Side-chain substitutions in a minibinder against a dienelactone hydrolase domain

The starting design is a 94-residue minibinder that lays a β-sheet against a largely helical surface of its target, a dienelactone hydrolase domain-containing protein from Actinomycetes. All structures and effects described here are predictions from modelling, and none has been checked by experiment.

Target sequence: MGEMLTLQASGDPFDVYVARPEGEPIGGLVLVHEIWGLVDHIRDVADRFARVGWTVAAPDVLSRGGMSPQTGAELFALRNSDDPERQAAAQPRLRELLTEASSPAYAAWAVSALRATVDWLEEQPSAVGRIAATGFCFGGTYTFLLAASDERIRAAAPFYGSAPPAERMPGIRCPVLALYGRHDPALIDALPAVEDAMAAAGVDFRPVVYPELAHAFFNDAGARYNPADAHDAWQRVTGFLRAHV

Starting binder sequence: SEFVEITYKELKDLLQELKDNGVEILSLTYDEDTDTVQVLMKAKNPYKESEEKEVYIVILFAEPGEPTDDSLLDVPKEILQFLKDILEYYKARK

Predicted structure:
Amino acid sequence: MGEMLTLQASGDPFDVYVARPEGEPIGGLVLVHEIWGLVDHIRDVADRFARVGWTVAAPDVLSRGGMSPQTGAELFALRNSDDPERQAAAQPRLRELLTEASSPAYAAWAVSALRATVDWLEEQPSAVGRIAATGFCFGGTYTFLLAASDERIRAAAPFYGSAPPAERMPGIRCPVLALYGRHDPALIDALPAVEDAMAAAGVDFRPVVYPELAHAFFNDAGARYNPADAHDAWQRVTGFLRAHV
Amino acid sequence: SEFVEITYKELKDLLQELKDNGVEILSLTYDEDTDTVQVLMKAKNPYKESEEKEVYIVILFAEPGEPTDDSLLDVPKEILQFLKDILEYYKARK
């Protein structure tokens, strides 16, 4: 069971869900949420990582723009319904909330919030020099960006996220285990070029592509969740993160 | 916010023009969970004096389903103007 903290990034507050292991921590883990924000699914994932030994910090980088965890949960439920009218009903609120997330400086602020979360993790028991990052979709992209922006990240495991620009790839000083579903055409079509750029930048980049899966396959509240492949991904990620911090 | 409508082809043409002028277009993805098209890009902020490049996530609102060239997107007017301002900024520095 976790707790909520408030941190500051560039003078703006943001909340962080913290889940702690019962025993001696392996290290610290930054967990970056999906576009829905810090909803129950993400807190459950944080608790799962804590149960296998991580001090987990899951920052809420979308509430600043109005996507509170409650609002994110409501919109997820509408979009995850099999009723097209309910799916469409979510769109006016999504347009407003996601337009704020597209503002010119928002990504830079979000990265600063992630770095502040790393600062906090470094103050935790057994975490200095042992910090990793993981995240899903939106959070997969930010997991890449954090790894490229902060040398303290010792291992990064982005799920179905967009890679950073090639010029930023040399900033990645850790191995990257990147997980994709085959039925995610934009990411899969880009993958050969990403692999080439990562190799040119000297990054240990390890893509894993699940042949039967699509985007957002790890979200067990969503329609595209596959238990067997999600379990395999969990085993790969937990083993990878432990081996490299 | 007010929205304007463009086609997916028009978006791709604008992104290619940005790329041709030196803007880094990092990804163009469709998110079926939100019916959005998301563009990750890196460019100098056209409104700041700094030469530092920043990362932007641009979100456009799509019809349900993977977009084709004729698919319609709604984009906030300020976001479309921001993309055009970046393009003009880069063109002026050639």

On the binder's fourth strand, Val55, Tyr56, Ile57, Ile59 and Phe61 meet target Leu145, Pro104, Tyr142, Leu98 and Arg95, respectively. The second and third strands cover target Ser162, Pro165, Glu167 and Arg168. An acidic stretch of the binder, Glu32 to Asp35, forms salt bridges with target Arg79 and Arg224. Each step below alters the parent sequence, meaning the best design up to that point.

Step 1 introduces Glu24→Arg + Phe61→Gln, which is expected to reduce affinity. In the parent sequence, Glu24 on the second strand lies near the like charge of target Glu167, and the Phe61 ring rests against target Arg95 and Leu98. Arginine could in principle relieve the repulsion, whereas glutamine gives up nonpolar surface. The variant cannot be placed reliably on the target, so neither effect can be confirmed, and the starting design is kept.

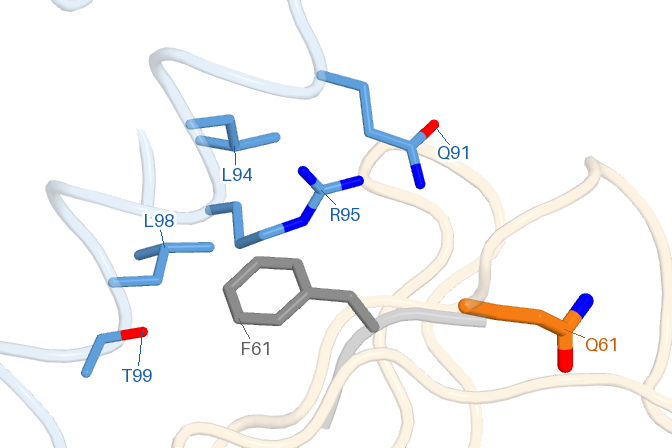
Phe61→Gln near target Leu94, Arg95 and Leu98, with the old side chain in gray, the new one in orange and target residues in blue. Only one of the repeated predictions is pictured each time, with dashes for its possible hydrogen bonds; only those that persist from model to model count as bonds in the text.

In step 2, Tyr56→Val + Phe61→Tyr is also expected to reduce affinity. Valine shortens the side chain that reaches target Pro104, and tyrosine adds a hydroxyl to the ring beside target Arg95 and Leu98. Lost coverage of the proline or a poorly accommodated polar group could be responsible, but the modelled binding mode is too uncertain to tell. Neither substitution is retained.

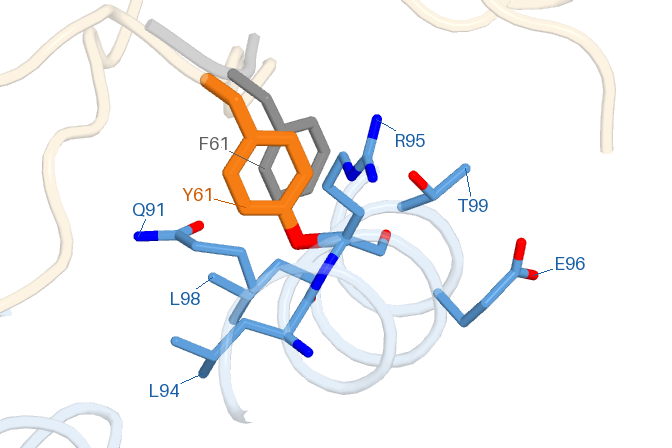
Phe61→Tyr with target Leu94, Arg95, Leu98 and Thr99.

Step 3, Leu26→Gln + Ile57→Phe, is expected to enhance affinity greatly. Leu26, on the second strand, touches only target Pro165. Glutamine extends along the target loop from Ala163 to Pro165 and hydrogen-bonds to the backbone of Ala166. On the fourth strand, position 57 exchanges its contact with target Tyr142 for one with Phe138. Binder Glu24 also settles against target Pro165 and Ala166, making its own hydrogen bond to the Ala166 backbone. An amide plausibly suits the exposed backbone, and a phenyl ring the aromatic patch, although their contributions cannot be separated. This variant becomes the parent sequence.

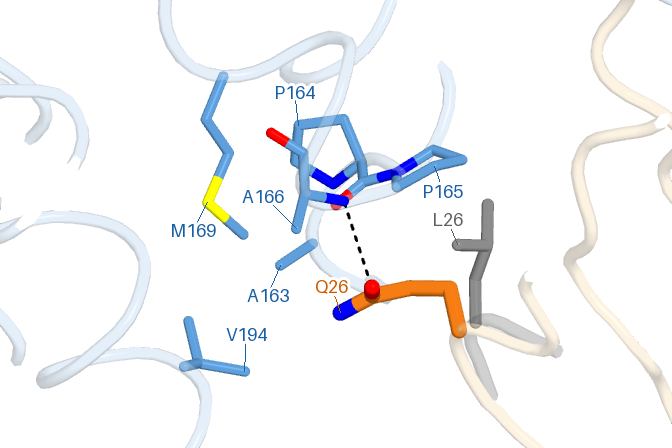
Leu26→Gln beside target Ala163, Pro164, Pro165 and Ala166.

With Leu40→Ala + Ile59→Leu, step 4 is expected to reduce affinity sharply. Leu40 on the third strand now adjoins target Pro165, while the backbone of binder Ile59 hydrogen-bonds to target Ser102. Alanine may leave a gap, and leucine, which favors strands less than β-branched isoleucine does, may disturb the backbone geometry. No dependable complex emerges to support either reading, and the pair is dropped.

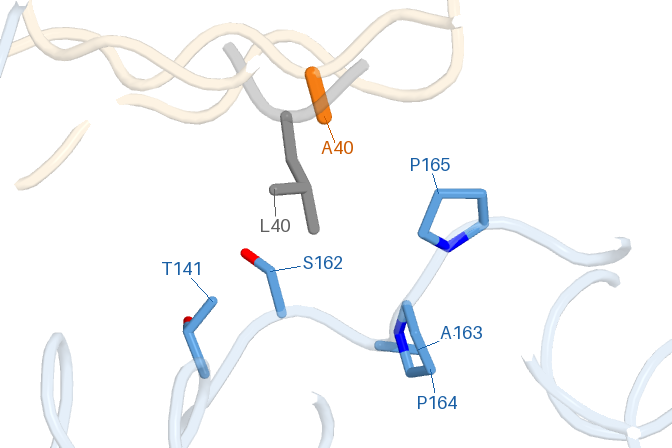
Leu40→Ala with target Thr141, Ser162 and Pro165.

Step 5 combines Glu32→Met + Phe57→Pro and is expected to reduce affinity substantially. In its loop, Met32 preserves the backbone hydrogen bond to target Arg79 and still leans on target Arg224, but it cannot form the salt bridge. Pro57 contacts target Ser102 in place of Phe138. The binder shifts, gaining contacts with target Gln91 and Pro185 while its Gln26 loses the hydrogen bond to target Ala166. Proline lacks an amide hydrogen and probably distorts the strand, though the lost charge may matter too. The parent sequence stands.

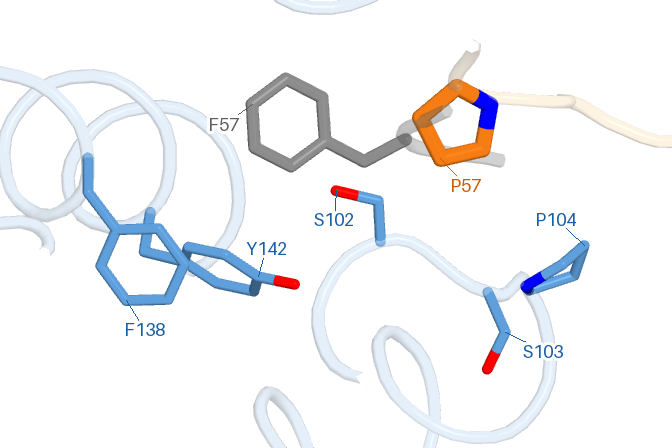
Phe57→Pro among target Ser102, Phe138 and Tyr142.

The substitutions of step 6, Asp35→Tyr + Val55→Gln, are expected to reduce affinity greatly. Asp35 on the third strand pairs with target Arg79, and Val55 nestles among target Leu145, Pro165 and Arg168. The variant has no well-defined position on the target. It removes a salt bridge and puts a polar amide in a mostly nonpolar niche, either of which could be costly, and it is set aside.

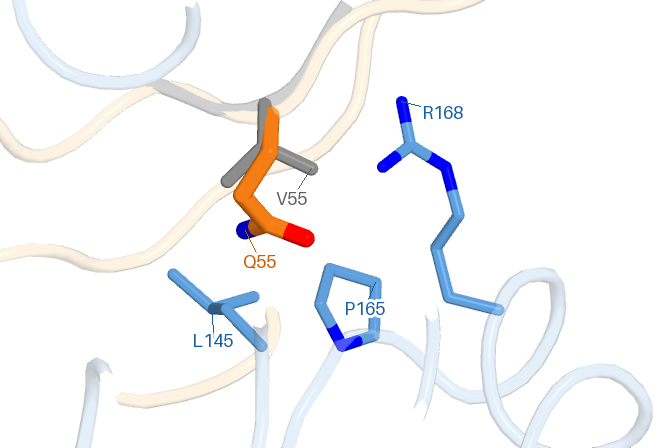
Val55→Gln, overlaid on the parent's pose, with target Leu145, Pro165 and Arg168.

Step 7 makes Phe3→Trp + Phe61→Asn, which is expected to reduce affinity markedly. Both original rings contact target Arg95, Phe3 doing so from the first strand, and Phe61 also covers target Leu94 and Leu98. Tryptophan may be too bulky, or asparagine too short and polar for this helix face. The new contacts cannot be assigned with confidence, and the parent sequence is unchanged.

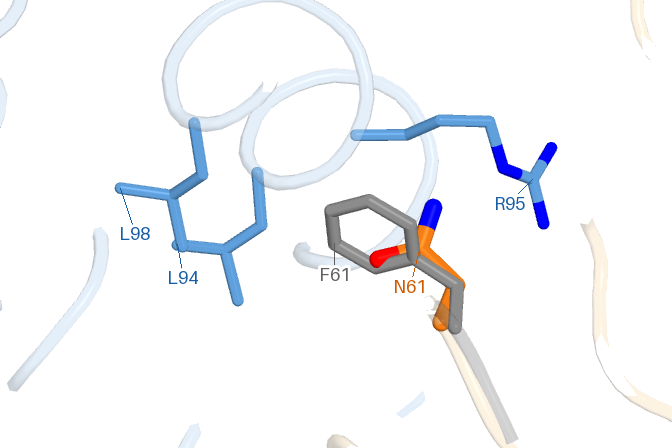
Phe61→Asn, superimposed on the parent's pose, with target Leu94, Arg95 and Leu98.

In step 8, Phe3→Asp + Ile79→Asp is expected to reduce affinity by a wide margin. It replaces the ring beside target Arg95 and a side chain on the binder's second helix that touches target Ser102. Although aspartate near an arginine might seem attractive, the modelling yields no trustworthy arrangement. Carboxylates are costly to strip of water and may be poor replacements for nonpolar contacts. Both are discarded.

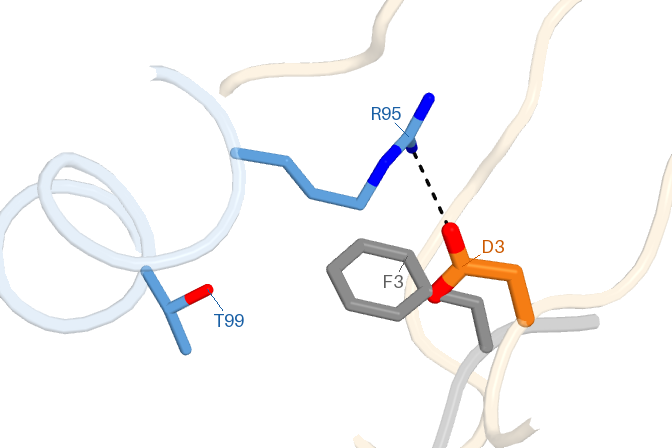
Phe3→Asp next to target Arg95 and Thr99.

Leu40→His + Lys53→His, in step 9, is expected to reduce affinity strongly. His40 lies against target Thr141 and Ser162, whereas leucine meets Pro165. Binder Lys53 reaches from a loop to form a salt bridge with target Glu167 and a backbone hydrogen bond to Arg168, but His53 makes no lasting contact. The hydrogen bond from binder Gln26 to target Ala166 also disappears. These losses suggest a looser hold on this part of the target, and the variant is not kept.

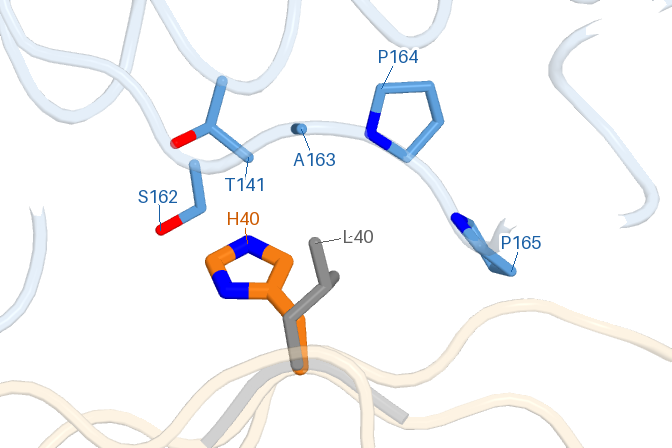
Leu40→His beside target Thr141, Ser162 and Pro165.

Step 10 pairs Phe57→Ile + Phe61→Pro and is expected to reduce affinity greatly. The fourth strand loses the rings that meet target Phe138 and the helix bearing Leu94, Arg95 and Leu98. Isoleucine undoes part of step 3, and proline may deform the strand. Without a credible bound structure these remain inferences, and the parent sequence is retained.

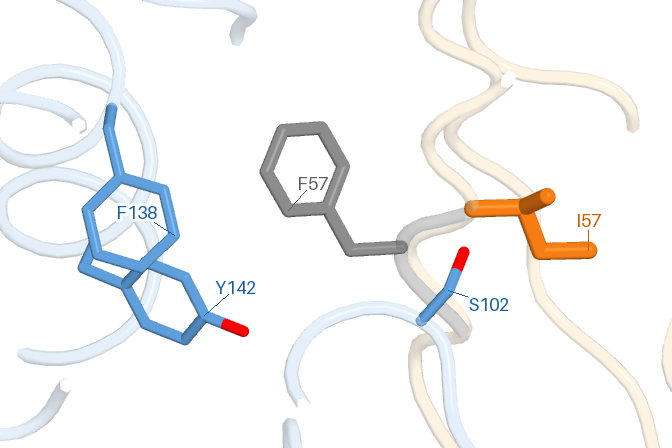
Phe57→Ile, overlaid on the parent's pose, with target Ser102, Phe138 and Tyr142.

For step 11, the substitutions are Lys53→Gln + Phe61→Glu, and they are expected to reduce affinity substantially. Glutamine lacks the charge that pairs with target Glu167. Glutamate at binder position 61 could be drawn to target Arg95, but would also bring a charge close to Leu94 and Leu98. How this variant would dock is unresolved, and it goes no further.

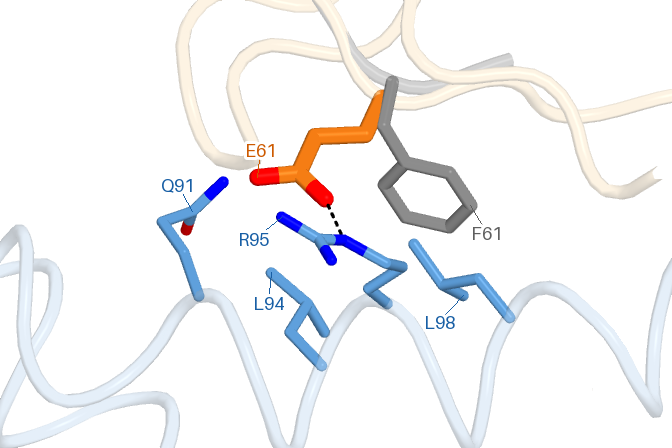
Phe61→Glu with target Gln91, Leu94, Arg95 and Leu98.

Step 12, Leu11→Phe + Val58→Ile, is expected to reduce affinity sharply. Position 11, in the binder's first helix, has no persistent target contact in either form, and position 58 on the fourth strand only grazes target Ser102. Direct contacts therefore do not explain the result. The larger side chains may alter the binder's internal packing, which would fit the loss of contacts from binder Glu24, Leu40 and Lys42 to target Ala166, Pro165 and Arg168, respectively. Neither is carried forward.

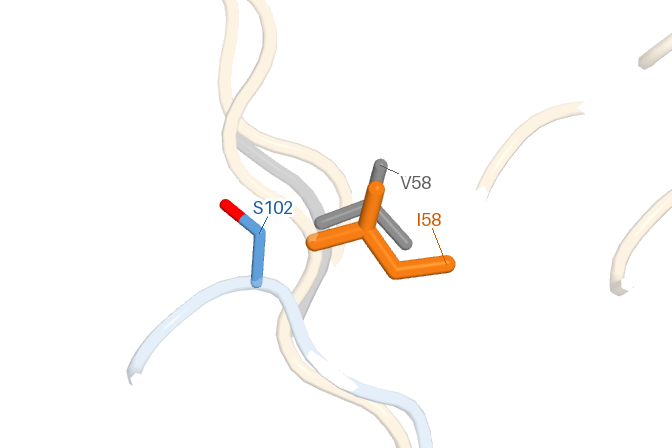
Val58→Ile near target Ser102.

In step 13, Thr34→Ser + Phe61→Gln is expected to leave affinity about the same. Loop residue Thr34 touches target Trp36 and Leu94 and makes a backbone hydrogen bond to Gln91, whereas serine sits against target Ile35 and Trp36. Gln61 keeps target Arg95 and trades the leucines for Gln91. New contacts from binder Phe3, Thr29 and Phe57 to target Glu96, Leu187 and Thr141, respectively, may offset the losses. The parent sequence stays, but a ring at position 61 appears dispensable in this setting.

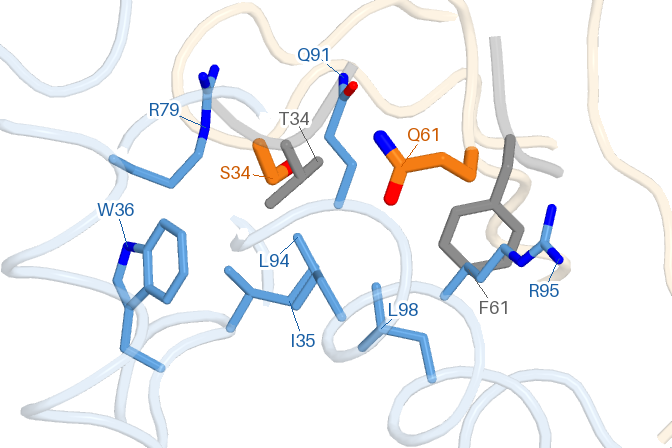
Thr34→Ser + Phe61→Gln with target Ile35, Trp36, Gln91, Leu94 and Arg95.

Step 14 introduces Thr29→Ile + Lys42→Leu, which is expected to enhance affinity. On the second strand, Ile29 keeps threonine's contact with target Ala186 and extends to Leu187. On the third, Leu42 lies against target Pro165, Glu167 and Arg168, as lysine does. It gives up a salt bridge to Glu167 but also removes a positive charge from beside Arg168. Binder Glu24 gains a hydrogen bond to the backbone of target Glu167, while binder Leu40 and Val55 lose touch with target Pro165 and Arg168, respectively. Better nonpolar packing and less repulsion plausibly outweigh the losses, and both substitutions enter the parent sequence.

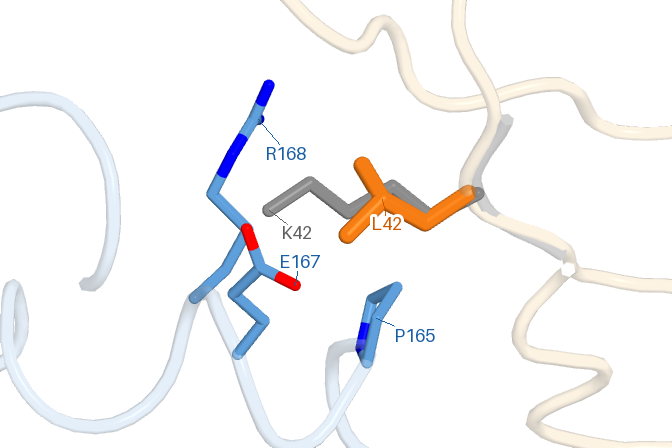
Lys42→Leu against target Pro165, Glu167 and Arg168.

From Ile29→Thr + Phe61→Gln, in step 15, no appreciable change in affinity is expected. Thr29 retains target Ala186 but not Leu187. Gln61 leaves target Leu94 and Leu98, stays against Arg95 and hydrogen-bonds to the backbone of Gln91. Binder Leu40 and Phe57 both pick up target Thr141. These gains could mask a cost at position 29, so the result does not settle which half of step 14 matters more. The parent sequence keeps Ile29 and Phe61.

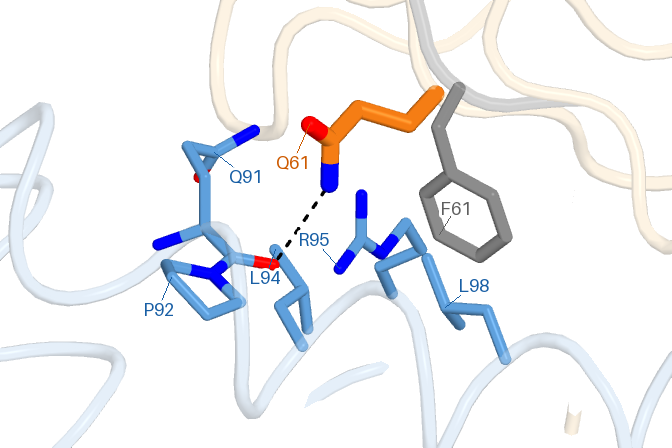
Phe61→Gln beside target Gln91, Leu94, Arg95 and Leu98.

Step 16 makes Asp35→Asn + Tyr56→Phe, with affinity expected to remain essentially level. Asn35 replaces the salt bridge to target Arg79 with a hydrogen bond, and Phe56 covers target Pro104 as tyrosine does. Both preserve the shape and partner of the original side chain, which suggests that neither the charge nor the hydroxyl is essential. The variant is not adopted.

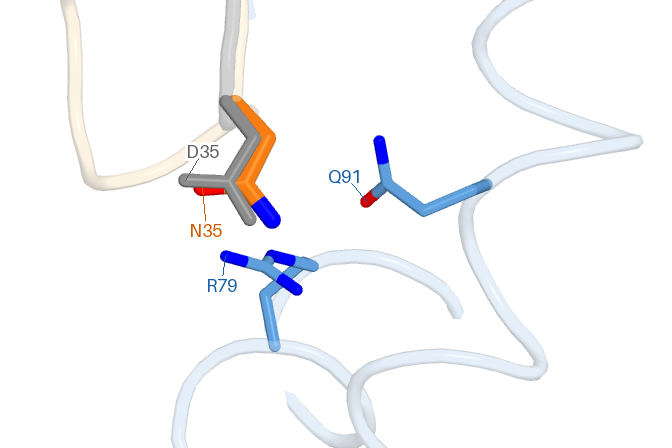
Asp35→Asn with target Arg79 and Gln91.

The best design overall is that of step 14. It carries Leu26→Gln + Thr29→Ile + Lys42→Leu + Ile57→Phe, which together are expected to enhance affinity greatly over the starting design, and its interface is modelled with confidence.

Final binder sequence: SEFVEITYKELKDLLQELKDNGVEIQSLIYDEDTDTVQVLMLAKNPYKESEEKEVYFVILFAEPGEPTDDSLLDVPKEILQFLKDILEYYKARK

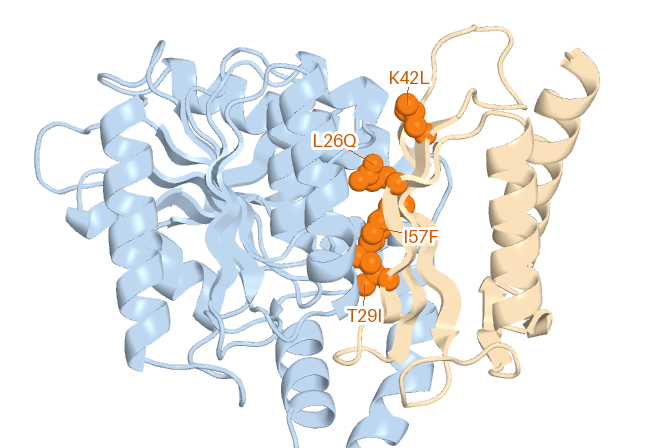
The final complex, with the target in pale blue, the binder in pale orange and the side chains that differ from the start as orange spheres.

The predictions favor a sheet that fits closely against target residues 162 to 168 while reaching Phe138. On the binder, this means glutamine at position 26 along the target loop, an aromatic ring at 57, leucine at 42 beside the target's mixed charges and isoleucine at 29 against target Ala186 and Leu187. These substitutions arrive in pairs, so their individual worth is uncertain. Around them, the favored design keeps Glu24 for hydrogen bonds to the target backbone, Lys53 opposite target Glu167, nonpolar side chains at 3, 40, 55, 59 and 79, and an acidic loop facing target Arg224.

There is some predicted latitude at binder position 35 (aspartate or asparagine) and 56 (tyrosine or phenylalanine). Position 61 accepts phenylalanine or, in the later backgrounds, glutamine, both of which lie along target Arg95. Judging from paired substitutions, the predictions disfavor proline in the fourth strand, carboxylates in place of nonpolar contact residues, loss of the lysine at 53 and extra bulk at positions 11 and 58, which have little or no contact with the target.